# Changes to a minibinder against a Cellvibrionales peroxiredoxin

The binder covers a surface made of loops, a short helical stretch and some strand residues, where hydrophobic side chains lie among charged ones and exposed backbone. The target is a thioredoxin-dependent peroxiredoxin from Cellvibrionales, and the binder has 63 residues and two helices.

Target sequence: MKIKTYLPLLCAVALLAACDNDPVSETAIIAEAGYSDVASATLEVGLPAPDFSLQSLNDDWVKLSQLRGNKVLMIFYRGHWCPFCVGHLQDIQIMLPELEKRGYQVLAISPDDATGMQKMAERMDRPYQFLSDADLAVTDLYGIRKDEELPHPAMILLDDQGIVQWFYIGEDYKTRPSATQLQQVLDRLDSQ

Starting binder: QRMRRLPPEQRRAKIRMLQRMKAGFERRLARAIAEGANPHPIDFYRNAVRALQSLIELYRAQQ

Here is the predicted structure of the unmutated complex.
């Protein structure tokens, strides 16, 4: 088996992963009040995101309020088994160095336990901070529960004081902001 | 600049929804105190109830 025979396949796999999610509308990207088509959502731009503590993949407790001094991106996803979630995190990971440079801590939150988070981590080329919301309590607090087992997909941006700056909360599990769309939001927020 | 004003019917529906969510967290808090085995620290449940109450009060103030 030759190494050269895998290069075209690897490129094709990367392109397929980038095409798995539908992009969001431009209205959602430019919405200064954030975007949600989920009526139960509790987040409001200009208010603090409700605090929580969740365990990381390494069993450390991460408390949202202890991240003050850093901007925060929270990504809520359905689980490691979800190909749209895998594709989305693989797309967003391209932005992780730029997010760090802009002062963000990035949290990837799902109902997965440690085994599921490890499986998701193994599909990424860059490290995420994975947090487990196994009982969906933070999902409930944010009003983004889809059903008994799953959150709706969501991306939430906080400033360094924990104040919500923008969000996307989507009913459709196949639609998520792309890395390019996230870049547009970050550029807008930095210009303000 | 802060929360957008909701039409009265939507505001009332939002308040009822937040009240139900708060009651759910009050039950989780009571269970956490009684049983001791919890996926979250006790302060999480207390802070969730407080956050939901604050949001209810902000919507009520929109009259």
């Amino acid at each position: 088996m030759k190494i050269k025979t895998y290069l075209p396949l690897l490129c094709a796999v990367a392109l397929l992963a980038a095409c798995d999610n539908d992009p969001v509308s431009e209205t959602a990207i430019i919405a200064e009040a954030g975007y949600s088509d989920v009526a139960s959502a509790t987040l409001e731009v200009g208010l603090p995101a409700p605090d929580f503590s969740l365990q990381s993949l390494n069993d450390d407790w991460v408390k949202l309020s202890q991240l003050r001094g850093n901007k925060v991106l929270m990504i809520f996803y359905r689980g490691h088994w979800c190909p749209f979630c895998v594709g989305h995190l693989q797309d967003i990971q391209i932005m992780l160095p730029e997010l760090e440079k802009r002062g963000y801590q990035v949290l990837a939150i799902s109902p997965d336990d440690a085994t599921g988070m490890q499986k998701m981590a193994e599909r990424m080329d860059r490290p995420y901070q994975f947090l487990s919301d196994a009982d969906l309590a933070v999902t409930d607090l944010y009003g983004i529960r889809k059903d008994e087992e799953l959150p709706h997909p969501a991306m939430i941006l906080l400033d360094d004081q924990g104040i919500v700056q923008w969000f996307y909360i989507g009913e459709d599990y196949k639609t998520r902001p792309s890395a390019t769309q996230l870049q547009q939001v970050l550029d807008r927020l930095d210009s303000q | 600049q802060r929360m957008r004003r909701l039409p009265p019917e939507q505001r009332r529906a939002k308040i009822r929804m937040l009240q139900r969510m708060k009651a759910g967290f009050e039950r989780r808090l009571a269970r956490a105190i009684a049983e001791g085995a919890n996926p979250h620290p006790i302060d999480f449940y207390r802070n969730a109830v407080r956050a939901l109450q604050s949001l209810i009060e902000l919507y009520r103030a929109q009259q």

All structures and binding changes here are computed predictions, not experimental observations. Each design is made from the incumbent, the best so far, and compared with it. Changed residues are always the binder's, and their contact partners are always the target's.

## 1. M17→Q and M21→L

Both methionines sit in helix 1, M17 against the target's S40 and M21 against T42 and L141. The design ranks higher and becomes the incumbent. Q17 stays against S40 and adds a hydrogen bond to its backbone, while L21 lies against D140. An amide plausibly suits this exposed loop, though either change could be responsible.

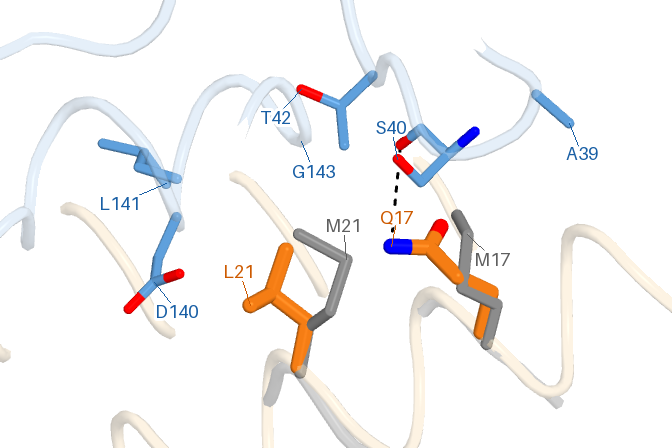
M17→Q and M21→L near target S40, T42, D140 and L141, with old side chains gray, new ones orange and target residues blue. The close-ups each come from a single predicted structure, whose polar contacts are dashed; the description keeps to bonds found in a majority of the models.

## 2. M3→F

M3, in the binder's N-terminal loop, rests on the target's E44. The ranking is essentially level, so M3 stays. The ring reaches L47 as well as E44, apparently to little advantage.

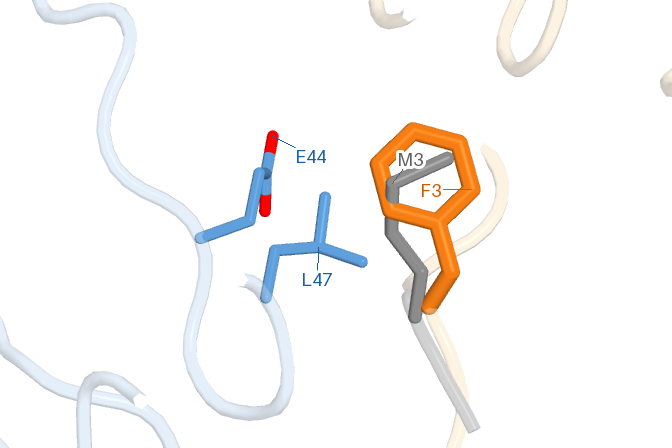
M3→F beside target E44 and L47.

## 3. R28→M and L52→F

R28 in helix 1 forms a salt bridge with the target's D140, close to the like-charged R145. L52 in helix 2 touches L141. The modelled interaction gets weaker, and both changes are dropped. F52 in the binder spans T42 and L141, but M28 has no lasting partner. The lost bridge or the bulkier ring could explain the decline.

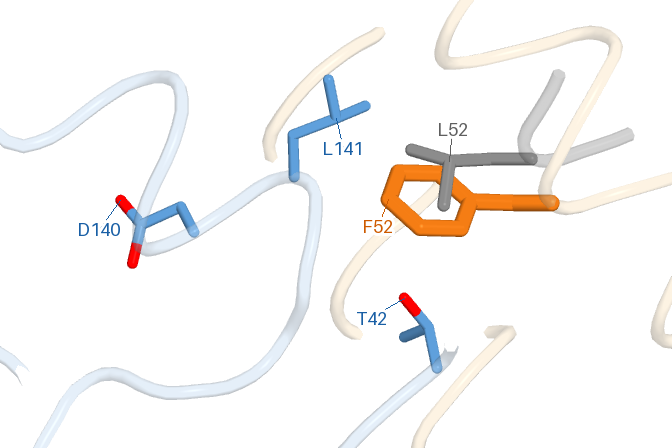
L52→F with target T42, D140 and L141.

## 4. D43→N and Y59→F

In helix 2, D43 has no persistent partner, and Y59 hydrogen-bonds to the target's E44. This design is far inferior by the score and is discarded. N43 remains unpaired, and F59 touches E44 without a hydroxyl to donate. Losing that bond may be costly, but so may removing the charge at 43.

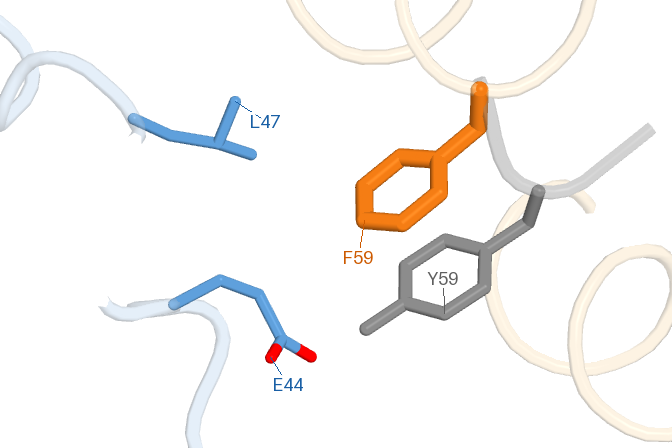
Y59→F beside target E44 and L47.

## 5. F25→M and N47→H

F25 in helix 1 covers the target's A137, D140 and L141, while N47 in helix 2 only grazes D51. The score hardly moves, and the incumbent stands. M25 retains A137 and L141, and H47 brushes K63. A flexible hydrophobic chain may do much of the ring's job.

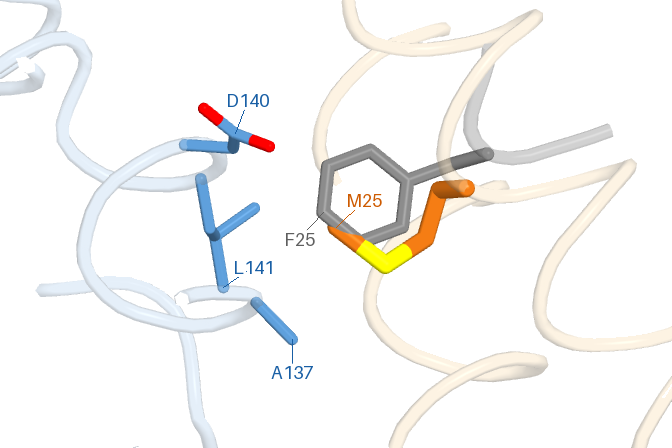
F25→M over target A137, D140 and L141.

## 6. Q17→M and F25→Y

Q17 bonds to the backbone of the target's S40, and F25 lies across A137, D140 and L141. The pair ranks lower and is not kept. M17 gives up the backbone bond, while Y25 gains bonds to the backbone of A137 and L141. These seem not to repay the loss at 17 or the cost of partly burying a hydroxyl.

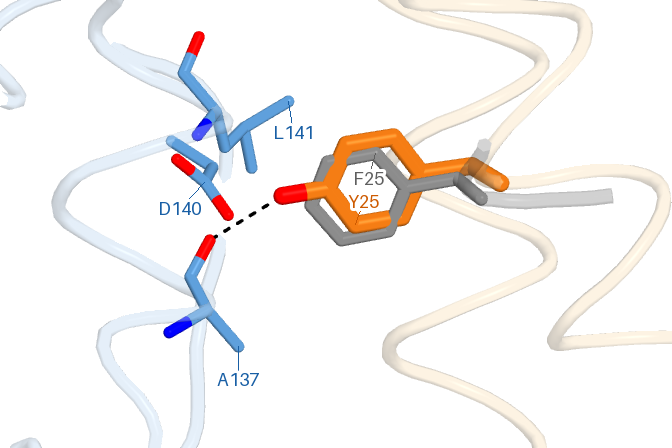
F25→Y with target A137, D140 and L141.

## 7. D43→E

D43 lacks a regular partner in the incumbent. Lengthening it leaves the modelled interaction about the same, so aspartate remains. E43 reaches the target's K63, but an exposed salt bridge competes with water and may add little.

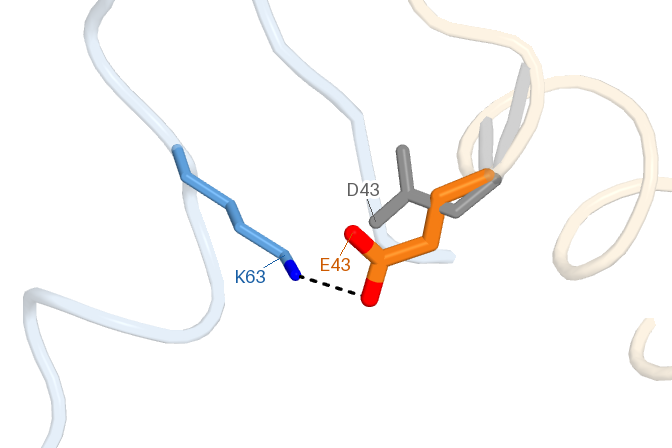
D43→E next to target K63.

## 8. P39→I

P39, at the start of helix 2, touches the target's D135. The design is superior by the score and takes over as incumbent. I39 itself holds no contact, but the interface shifts. The binder's R28 gains a salt bridge and a backbone hydrogen bond with D135, N38 meets W61, and H40 lets go of S53, D135 and A137. Removing proline may let the helix settle differently. Similar contacts appear in design 5 without benefit, so they do not fully explain the gain.

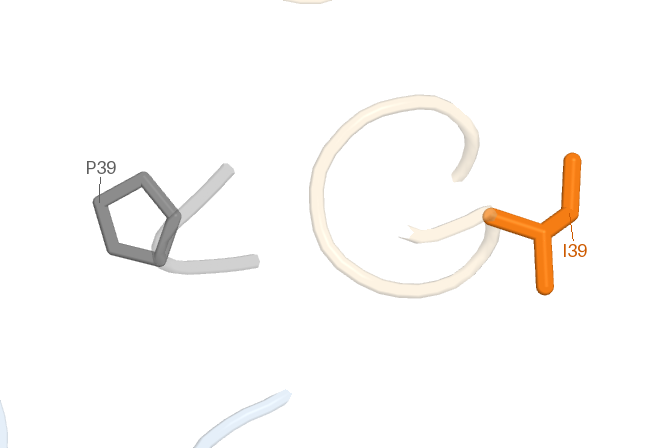
P39→I, with the old binder laid onto the new pose and no target residue close enough to draw.

## 9. M3→F and S54→N

M3 now touches the target's E44 and L47, while S54 in helix 2 has no partner. The design ranks alongside the incumbent and is set aside. F3 keeps both contacts and N54 makes none, which probably explains the tie.

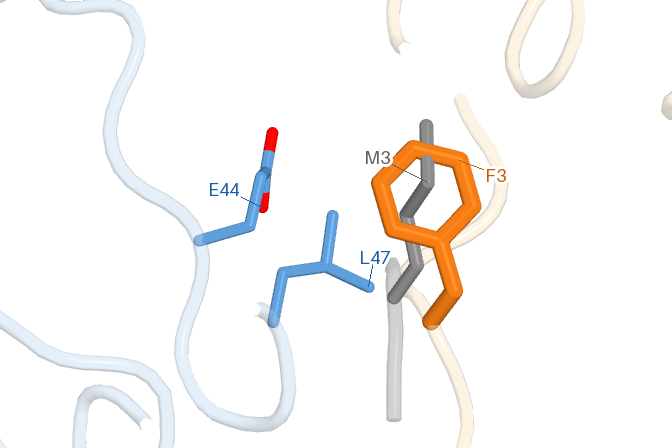
M3→F against target E44 and L47.

## 10. M3→F

Here M3, lying on the target's E44 and L47, changes alone. The score is again much the same, and the incumbent holds. Phenylalanine covers the same residues, so either hydrophobic chain seems adequate.

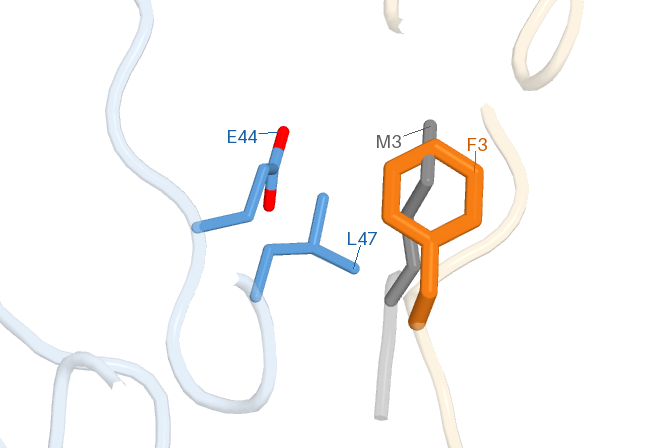
M3→F near target E44 and L47.

## 11. M3→F and P41→I

M3 contacts the target's E44 and L47, and P41, early in helix 2, leans on W61. No clear difference in rank emerges, and neither change is adopted. Both replacements preserve those contacts, suggesting that W61 accepts either small nonpolar partner.

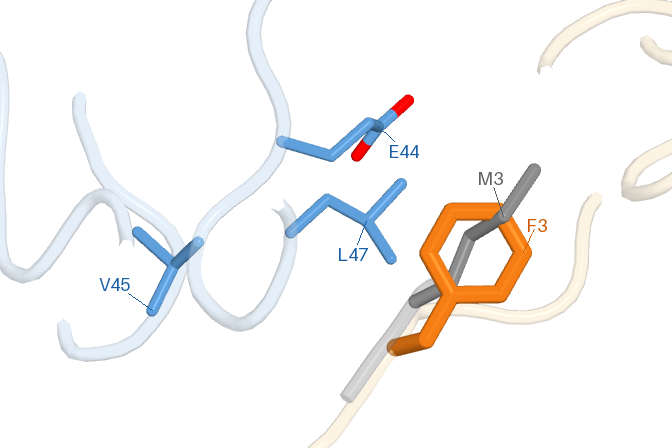
M3→F with target E44, V45 and L47.

## 12. K14→E and L18→H

In helix 1, K14 hydrogen-bonds to the backbone of the target's A39 and A41, and L18 sits against T42. The modelled interaction gets much weaker, and the pair is rejected. Neither new residue holds a contact. Glutamate cannot donate to backbone carbonyls, and histidine is more polar than leucine, so both may contribute.

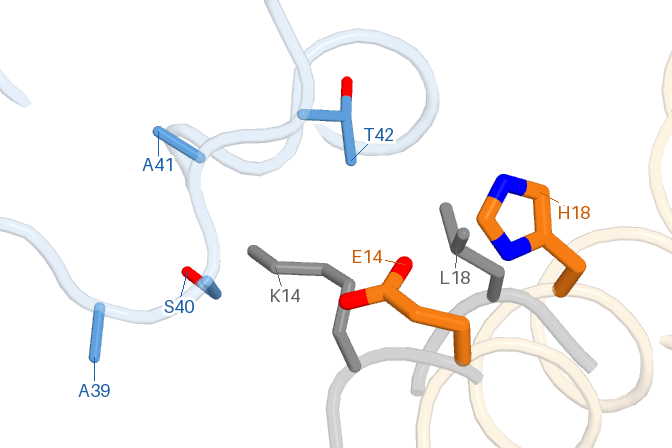
K14→E and L18→H along target A39, S40, A41 and T42.

## 13. M3→F and R5→D

M3 rests on the target's E44 and L47, while R5, in the same loop, has no lasting partner. The design ranks higher and becomes the incumbent. F3 now bonds to E44 through its own backbone, the binder's R2 also touches E44, and D5 makes no contact. Since M3→F alone is neutral, R5→D probably makes the difference, at least alongside F3. It may reposition the loop by easing repulsion in this arginine-rich segment.

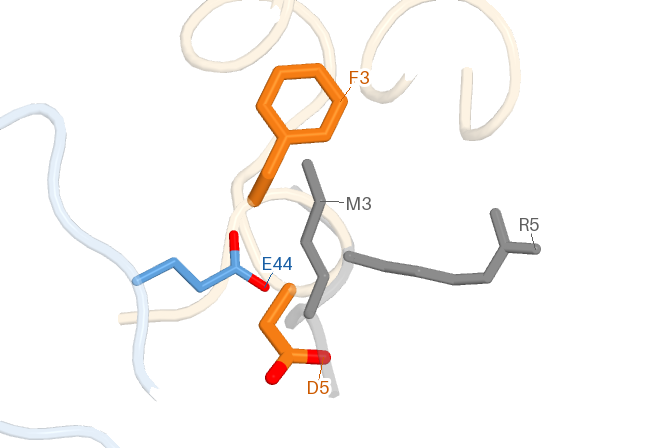
M3→F and R5→D near target E44, with the old binder laid onto the new pose.

## 14. K14→R and R28→Y

K14 bonds to the backbone of the target's A39 and A41. R28 bonds to the D135 backbone, touches A137 and bridges to D140. The design falls far lower in rank and goes no further. R14 keeps only the A39 bond, and Y28 loses all its partners. As in design 3, losing arginine at 28 accompanies a decline, but neither design isolates it.

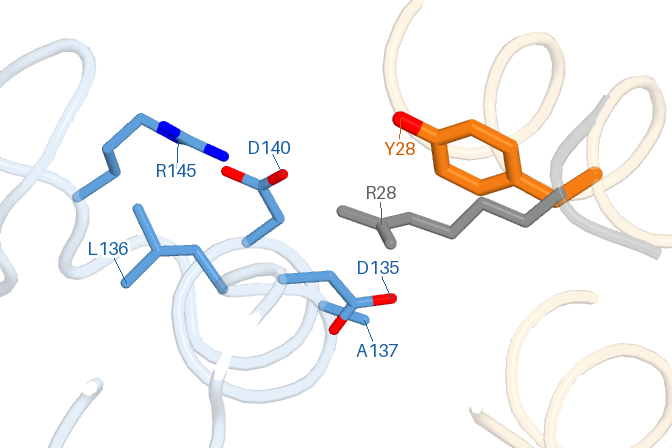
R28→Y near target D135, A137, D140 and R145.

## 15. F3→Y and A48→M

The F3 backbone bonds to the target's E44, and A48 in helix 2 sits against L141. By the score the result is far inferior, so the incumbent stays. The binder's placement is too uncertain to read contacts from. Methionine may crowd a space that fits alanine, though the tyrosine cannot be ruled out.

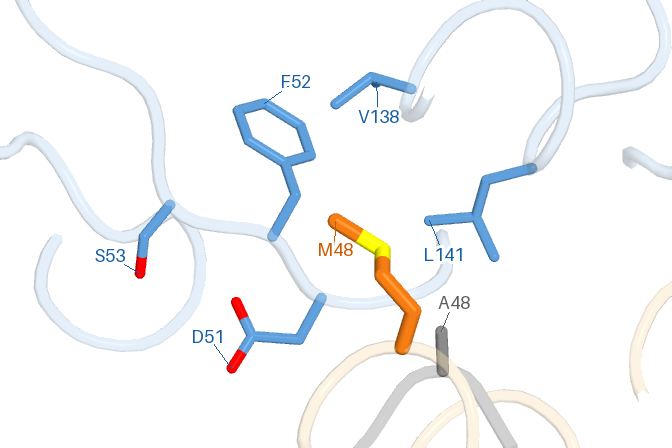
A48→M near target F52, V138 and L141.

## 16. D43→Y

In this incumbent, D43 forms a salt bridge with the target's K63. The modelled interaction weakens sharply, and aspartate is retained. Y43 finds no partner, and the binder's F3 and F25 also lose contacts. With glutamate tolerated and asparagine part of a lower-ranked pair, negative charge seems useful here even when the bridge is not persistent.

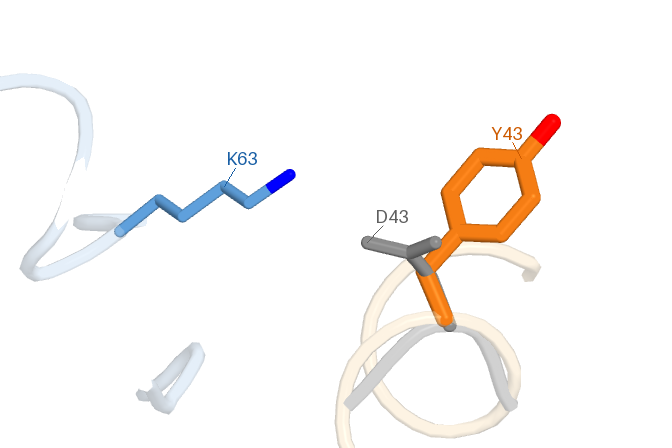
D43→Y beside target K63.

## 17. L18→S and F44→L

L18 touches the target's T42, and F44 in helix 2 nestles among F52, A137, V138 and L141. The design ranks far lower and is dropped. S18 loses T42, while L44 reaches only F52 and A137. Both smaller side chains probably leave gaps.

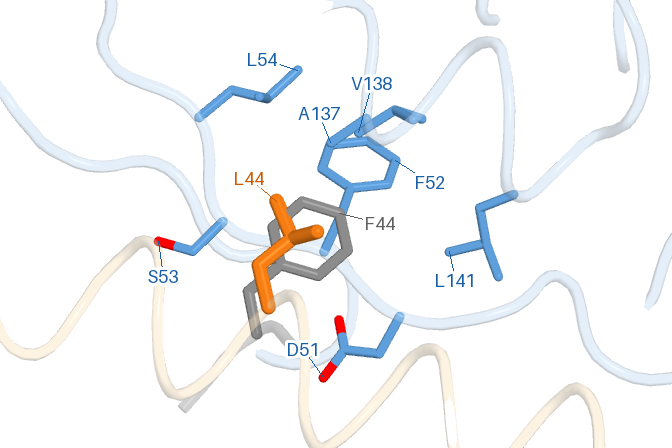
F44→L among target F52, A137, V138 and L141.

## 18. L18→Q

L18, against the target's T42, now changes alone. The design is far inferior by the score, and leucine stays. Q18 only skims T42, and the binder's K14 loses both backbone bonds. Leucine's nonpolar bulk likely steadies this part of the interface, which also fits the histidine and serine designs.

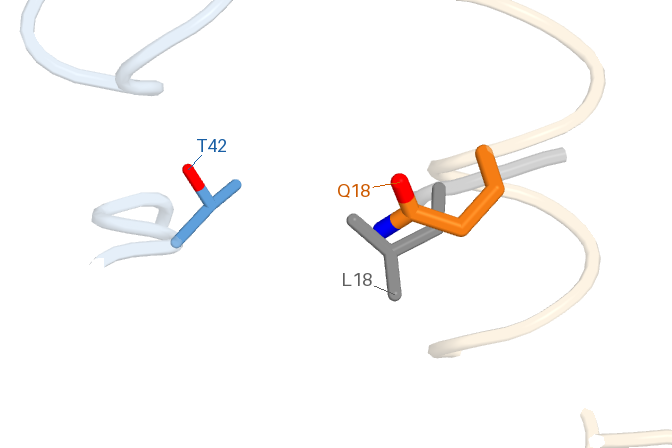
L18→Q beside target T42.

## What this target wants

Design 13 is the best overall, carrying M3→F, R5→D, M17→Q, M21→L and P39→I. It ranks far higher than the start, and its interface is predicted with confidence.

Final binder: QRFRDLPPEQRRAKIRQLQRLKAGFERRLARAIAEGANIHPIDFYRNAVRALQSLIELYRAQQ

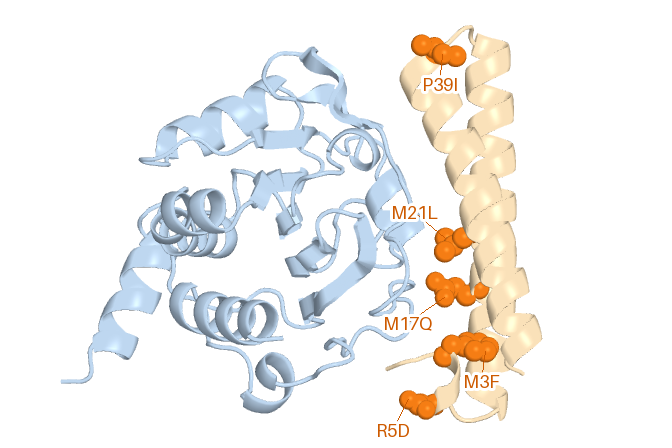
The final complex, with the target pale blue, the binder pale orange and side chains that differ from the start as orange spheres.

The predictions favor a hydrophobic centre. The binder's F44 fits among the target's F52, A137, V138 and L141, with F25, a small A48 and L52 also covering L141. Along the target's A39–T42 loop, they favor leucine at 18, flanked by the hydrogen-bond donors K14 and Q17.

At the rim, the favored designs place R28 by the target's D135 and D140, an acid at 43 near K63, and the Y59 hydroxyl at E44. Isoleucine at 39 and aspartate at 5, the latter alongside F3, seem to help indirectly. Position 3 accepts methionine or phenylalanine.

The clearest things to avoid are a polar residue at 18 and tyrosine at 43. Replacing K14, R28, F44 or Y59, or enlarging A48 or L52, also looks unfavorable, but that evidence comes only from paired changes.